# Substitutions in a minibinder against a probable Fe(2+)-trafficking protein

Target, from *Pseudoalteromonas translucida*: MARTVFCQKLQKEAEGLGFQLYPGEIGEKIFNNISKEAWAQWQHKQTMLINEKHLNMMDPEHRSFLEQQMVGFLFENKEVEIEGYKPPEK

Starting binder, 66 residues: GFSKREAIRLAERAQRILFRIARRVRRIERSGEESSEARRRIERLMEILEILTALIIMLIAFLENQ

Backbone model:
Amino acid sequence: MARTVFCQKLQKEAEGLGFQLYPGEIGEKIFNNISKEAWAQWQHKQTMLINEKHLNMMDPEHRSFLEQQMVGFLFENKEVEIEGYKPPEK
Amino acid sequence: GFSKREAIRLAERAQRILFRIARRVRRIERSGEESSEARRRIERLMEILEILTALIIMLIAFLENQ
């Protein structure tokens, strides 16, 4: 049985994540407000950021950067900018 | 129990794997292959990347709450 959330990124009801992936308050916010589809969009952006900028999650500055990009993308209607990378058209 | 040192080593290992997966996804995308097989391969890799990223975040939260 799949759960449904009102996805803040997509602005519609959609299938939510199956469980809370990230700990803490931000993890709860994602679980309650972000759909599986929007989360997949962020995963693609995160993958590109990690690869193109050589981000090391053990580095607190890199973690802070990734978190800022995640919040902006999922909740603040910002685009993730990767130098030389063009997002796919709709 | 699970020690700080063990958490650090696990996170570092997960980070090394994470980078290899991100490189593989990017390599497939740069190849220009648009088959359904390539898309499924990318999806599986990104699922693993998602799990590893969550693991690293949880391990870091553990370390910071000690």

The site comprises a target helix bearing Gln43, His44, Thr47, Ile50 and Asn51, the loop from His54 to Met58, a second loop from Leu21 to Pro23, and Arg63 on another helix. The binder's helix 1 runs from target Met58 to His44, and its helix 2 returns past Gln43 and the Leu21 loop to Arg63. All structures and binding outcomes are computed, not measured. Each variant is built on the running best, initially the starting binder.

(1) Relative to the running best, R30N/E50F/A54I gives a predicted equivalent binder. In helix 1, Asn30 loses the salt bridge from Arg30 to target Glu52. In helix 2, Phe50 trades a hydrogen bond to target Trp39 for packing against Trp39 and Tyr22, while Ile54 only grazes the loop on which Ala54 rested. Gains and losses may offset each other, and the substitutions are not kept.

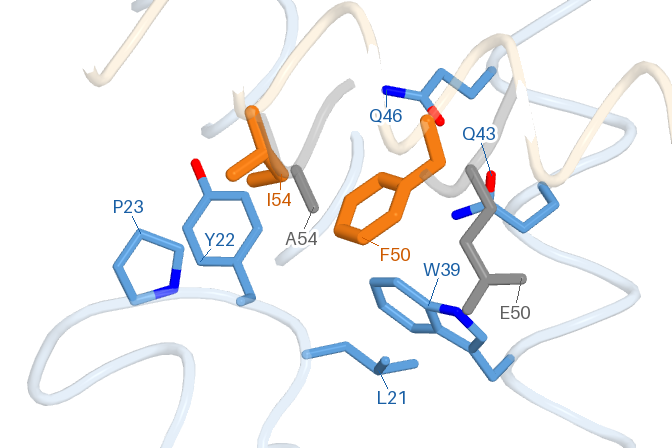
E50F and A54I beside target Leu21, Tyr22, Trp39 and Gln43, with old side chains gray, new ones orange and target residues blue. Dashes in these pictures mark polar contacts in a single prediction; some don't hold up in repeat predictions, and the text doesn't count them.

(2) After E29L/L49Y/I56L, the binder is predicted to hold the target far more loosely than the running best does. Originally, binder Glu29 hydrogen-bonds to target His44, while Leu49 and Ile56 lie against target Thr47 and Met57, respectively. The variant has no reliable bound arrangement, and the loss cannot be assigned to one substitution.

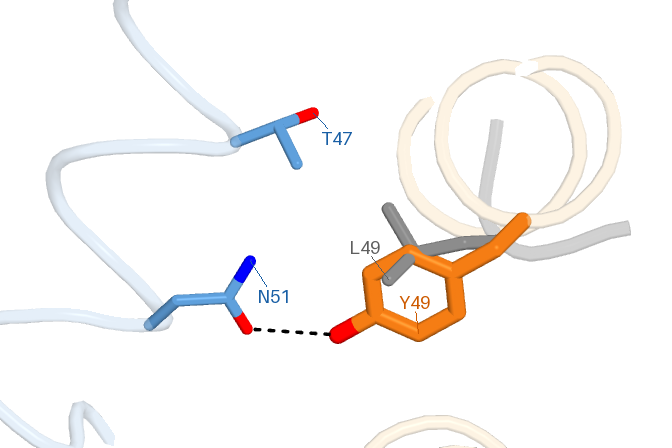
L49Y near target Thr47 and Asn51, with the old binder laid onto the new pose.

(3) The A22L/T53V variant is computed to bind far less tightly than the running best. Ala22 in helix 1 and Thr53 in helix 2 start in light contact with the target, near its Asn51 and Gln46, respectively. The altered binder cannot be placed with confidence, so its new contacts are unknown.

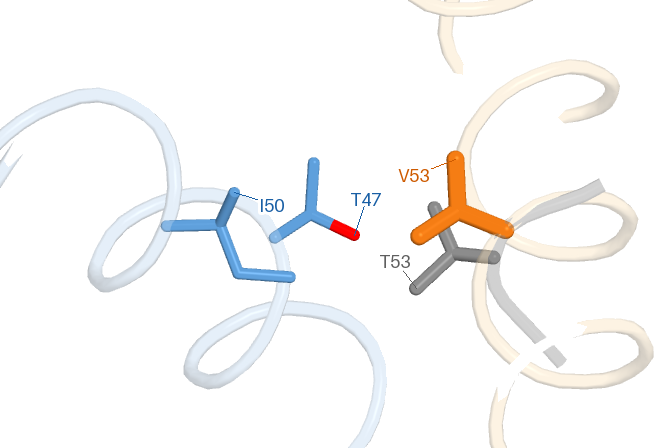
T53V near target Thr47 and Ile50, with the old binder superposed on the new pose.

(4) Given A22L/E50G/I57V, the variant is expected to fall far short of the running best. Besides enlarging residue 22, it removes the side chain that bonds to target Trp39 and shortens the one that meets target Tyr22, Pro23 and Met57. Placement is again uncertain. A22L, shared with variant 3, is a possible cause.

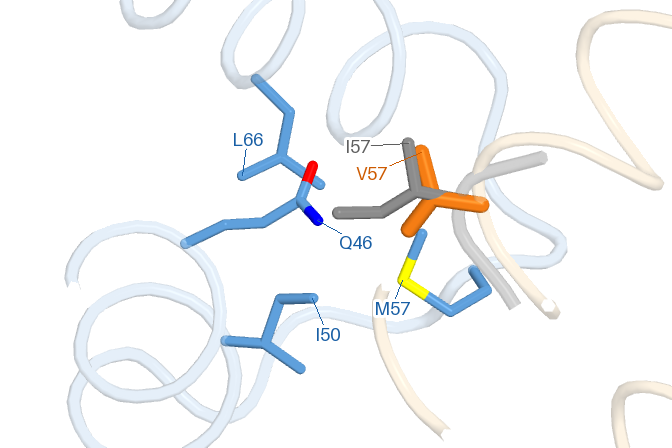
I57V near target Gln46, Ile50, Met57 and Leu66, with the old binder overlaid on the new pose.

(5) What I8F does, in essence, is leave predicted binding as it was. In helix 1, Phe8 rests against target Met58, which Ile8 only brushed. Aromatic rings pair well with methionine, but binder Glu12 loses its own Met58 contact and Gln15 loses a hydrogen bond to target Leu55, perhaps cancelling the benefit. The starting binder remains the running best.

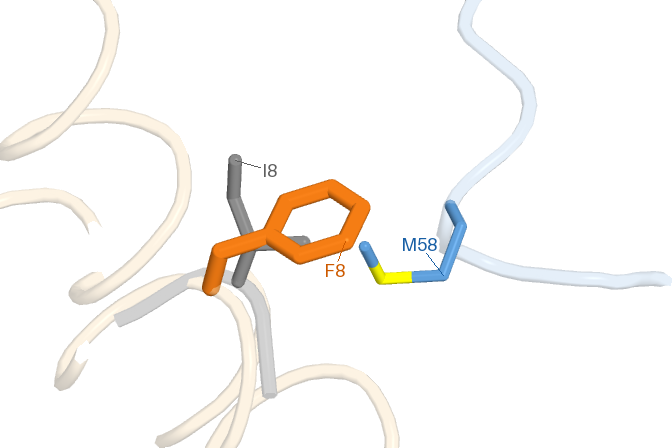
I8F beside target Met58.

(6) Relative to the running best, L49Y/E50L makes a far poorer predicted binder. These helix 2 substitutions put a bulky ring where Leu49 met target Thr47 and remove the carboxylate that bonded to target Trp39. No dependable pose emerges. Together with variant 2, this suggests that tyrosine fits poorly at position 49, although neither variant isolates it.

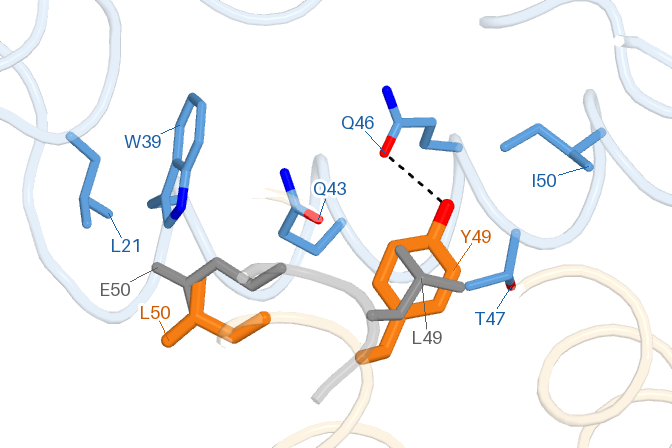
L49Y and E50L among target Leu21, Trp39, Gln43, Thr47 and Ile50.

(7) After A22L alone, the modelled hold on the target is far looser than that of the running best, and the binding geometry is unresolved. Binder Ala22 faces target Thr47, Ile50 and Asn51, probably across a gap too narrow for leucine. This substitution could by itself account for variants 3 and 4.

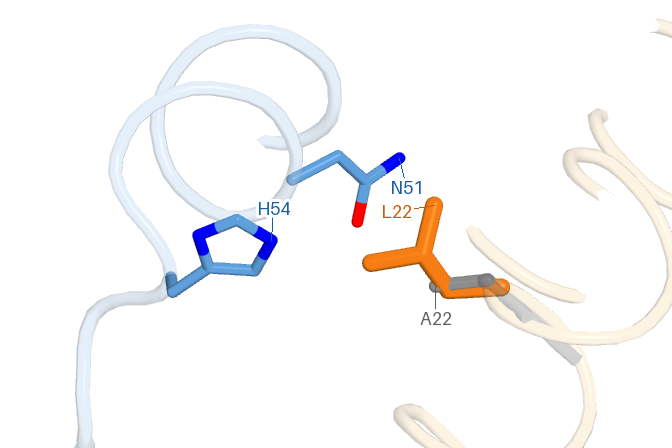
A22L near target Asn51 and His54, with the old binder laid onto the new pose.

(8) The E50Y variant is predicted to bind far less tightly than the running best. Tyr50 lies against target Leu21, Trp39 and Gln43 but lacks the hydrogen bond to Trp39, and binder Arg26 and Arg30 lose their salt bridges to target Glu52. Since phenylalanine is tolerated here in variant 1, alongside other substitutions, neither ring size nor the missing hydrogen bond fully explains the drop.

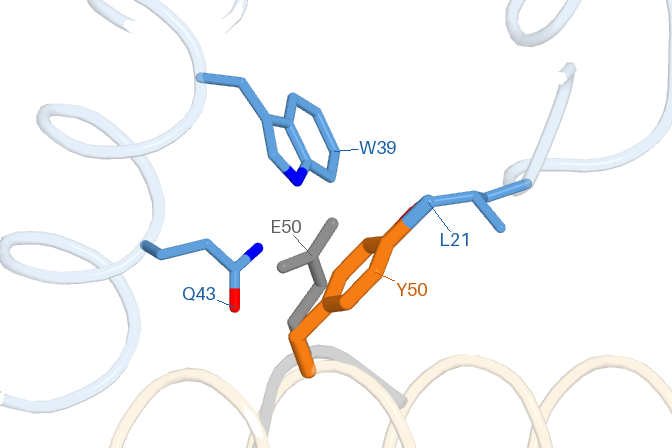
E50Y beside target Leu21, Trp39 and Gln43.

(9) Given E29R/E50G/F62Y, the variant is expected to roughly equal the running best, and it is not retained. Arg29 preserves the hydrogen bond to target His44 but loses the packing against His44 and Met48. Gly50 gives up the glutamate's contacts and makes a backbone hydrogen bond to target Gln43. Binder residue 62 has no lasting target contact in either form.

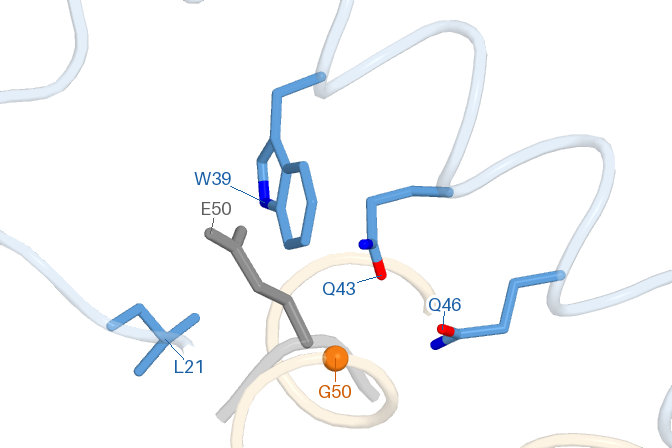
E50G beside target Leu21, Trp39, Gln43 and Gln46.

(10) What I8F/I60M/E64K does is boost predicted binding, and this variant becomes the running best. Phe8 settles against target Met58, Met60 keeps the contacts of Ile60 with target Met58 and Arg63, and binder Ile56 now also reaches Met58. Lys64 forfeits the salt bridge to Arg63. Fuller hydrophobic enclosure of Met58 is a plausible reason, but I8F alone is neutral, so the gain belongs to the combination.

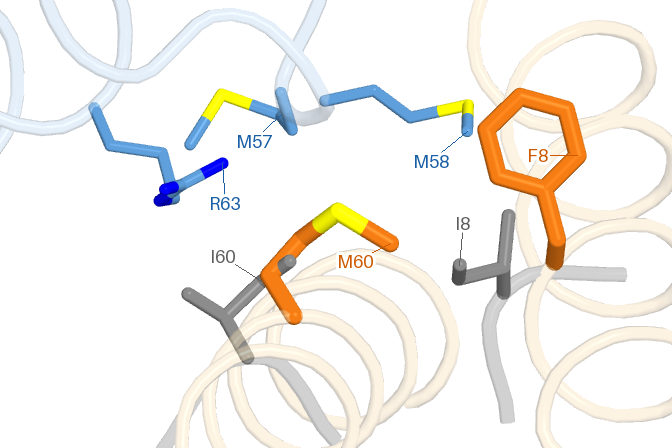
I60M and I8F around target Met57, Met58 and Arg63.

(11) Relative to the new running best, E12Y/T53N yields a far poorer predicted binder. Tyr12 touches target Met58, as Glu12 did. Asn53 hydrogen-bonds to target Thr47, whereas Thr53 sat lightly against a largely nonpolar patch including target Tyr22, Ile50, Met57 and Leu66. The binder shifts, separating its Ala11 from Met58 and its Phe19 from Ile50. A polar amide may suit that patch badly, though the two substitutions are not tested apart.

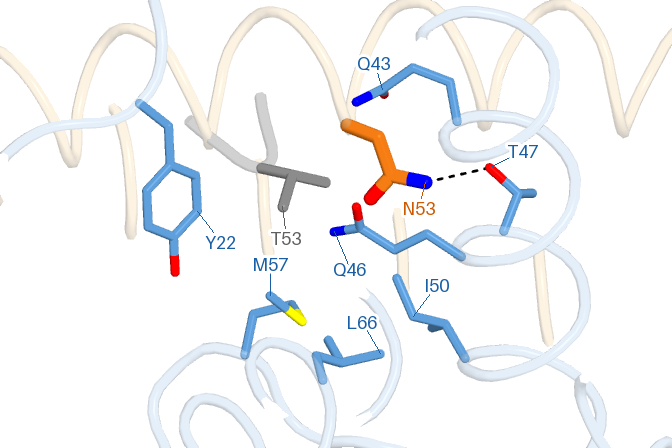
T53N among target Tyr22, Gln46, Thr47, Ile50, Met57 and Leu66.

(12) After I17E/M46I, the binder is predicted to hold the target more tightly than the running best does, and both substitutions carry forward. In helix 2, Ile46 contacts target Gln43 and His44, where Met46 reached only His44. Binder residue 17 makes no stable target contact before or after. The branched, less flexible isoleucine may seat better on the target helix, but an indirect contribution from Glu17 cannot be excluded.

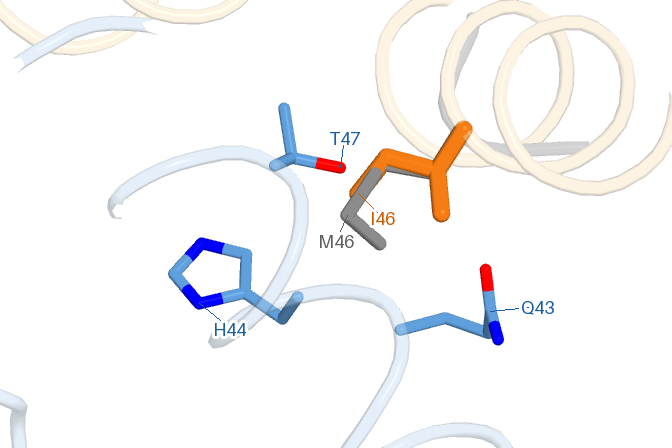
M46I beside target Gln43, His44 and Thr47.

(13) The A11G/E37R/E50G variant is computed to bind about as tightly as the running best, which stays unchanged. Gly50 again bonds through its backbone to target Gln43, and Arg37 remains off the interface. Gly11 lacks the methyl group that rested on target Met58, and binder Glu12 and Ile56 also lose touch with that residue. A loss there may mask a gain elsewhere.

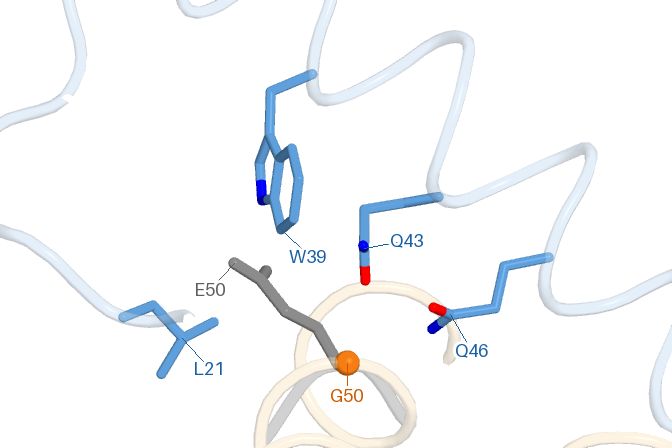
E50G with target Leu21, Trp39, Gln43 and Gln46.

(14) Given E50G alone, the variant is expected to slightly surpass the running best, and it replaces it. The backbone hydrogen bond to target Gln43 takes the place of the glutamate's contacts with Leu21, Trp39 and Gln43. Binder Ile46 gains contact with target Thr47, and Leu49 with target Ile50, although Arg26 loses its salt bridge to target Glu52. Removing the side chain may let helix 2 sit closer.

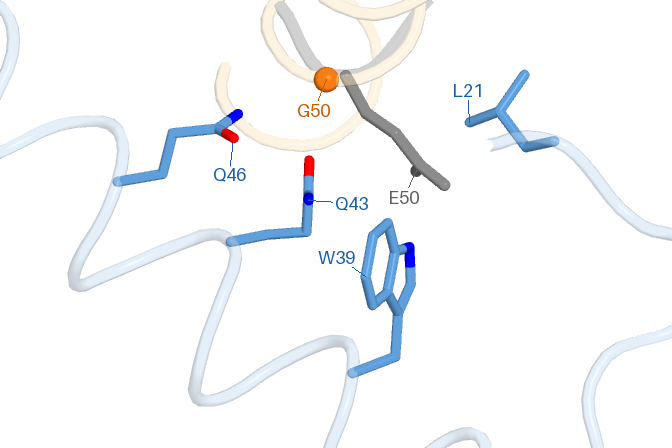
E50G near target Leu21, Trp39, Gln43 and Gln46.

(15) What A22L does on this background is reduce predicted binding, and it is not kept. Leu22 presses against target Ile50 and Asn51, but the backbone hydrogen bond from Ala22 to Asn51 disappears. Along helix 1, Glu12, Gln15 and Leu18 lose contacts with target Met58, Leu55 and Ile50, respectively. As in variant 7, leucine appears too large for the space.

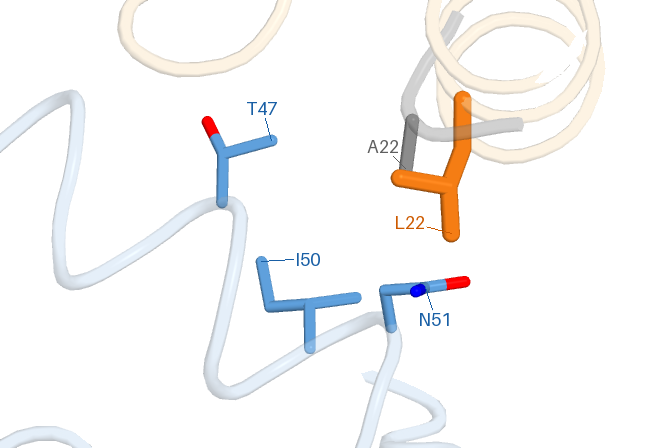
A22L beside target Thr47, Ile50 and Asn51.

The best design overall is variant 14, which carries I8F/I17E/M46I/E50G/I60M/E64K and is predicted to bind far better than the starting binder, with a confidently modelled interface.

Final sequence: GFSKREAFRLAERAQRELFRIARRVRRIERSGEESSEARRRIERLIEILGILTALIIMLMAFLKNQ

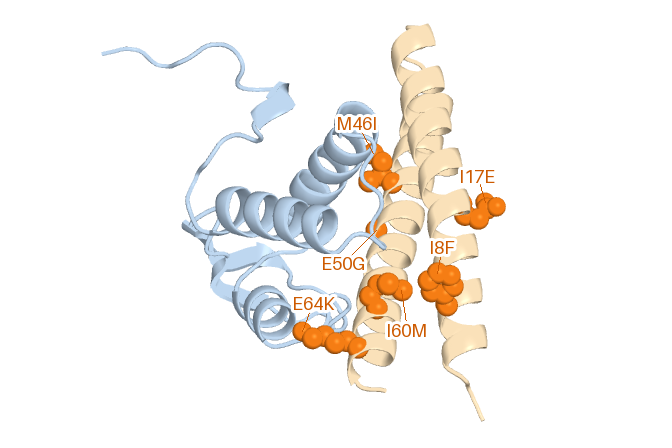
The final complex, with the target pale blue, the binder pale orange and side chains that differ from the start as orange spheres.

The predictions favor a binder that surrounds target Met57 and Met58 with nonpolar side chains, here Phe8, Ala11, Ile56, Ile57 and Met60, while its Gln15 hydrogen-bonds to that loop's backbone. Along the target helix, they favor hydrophobic residues at binder positions 18, 19, 25, 46 and 49, a hydrogen-bonding side chain at 29, and small residues at 22 and 50, whose backbones bond to target Asn51 and Gln43. The starting salt bridges appear dispensable. The predictions disfavor leucine at binder position 22 and tyrosine at 50 and, on the weaker evidence of combined substitutions, tyrosine at 49 and the E12Y/T53N pair.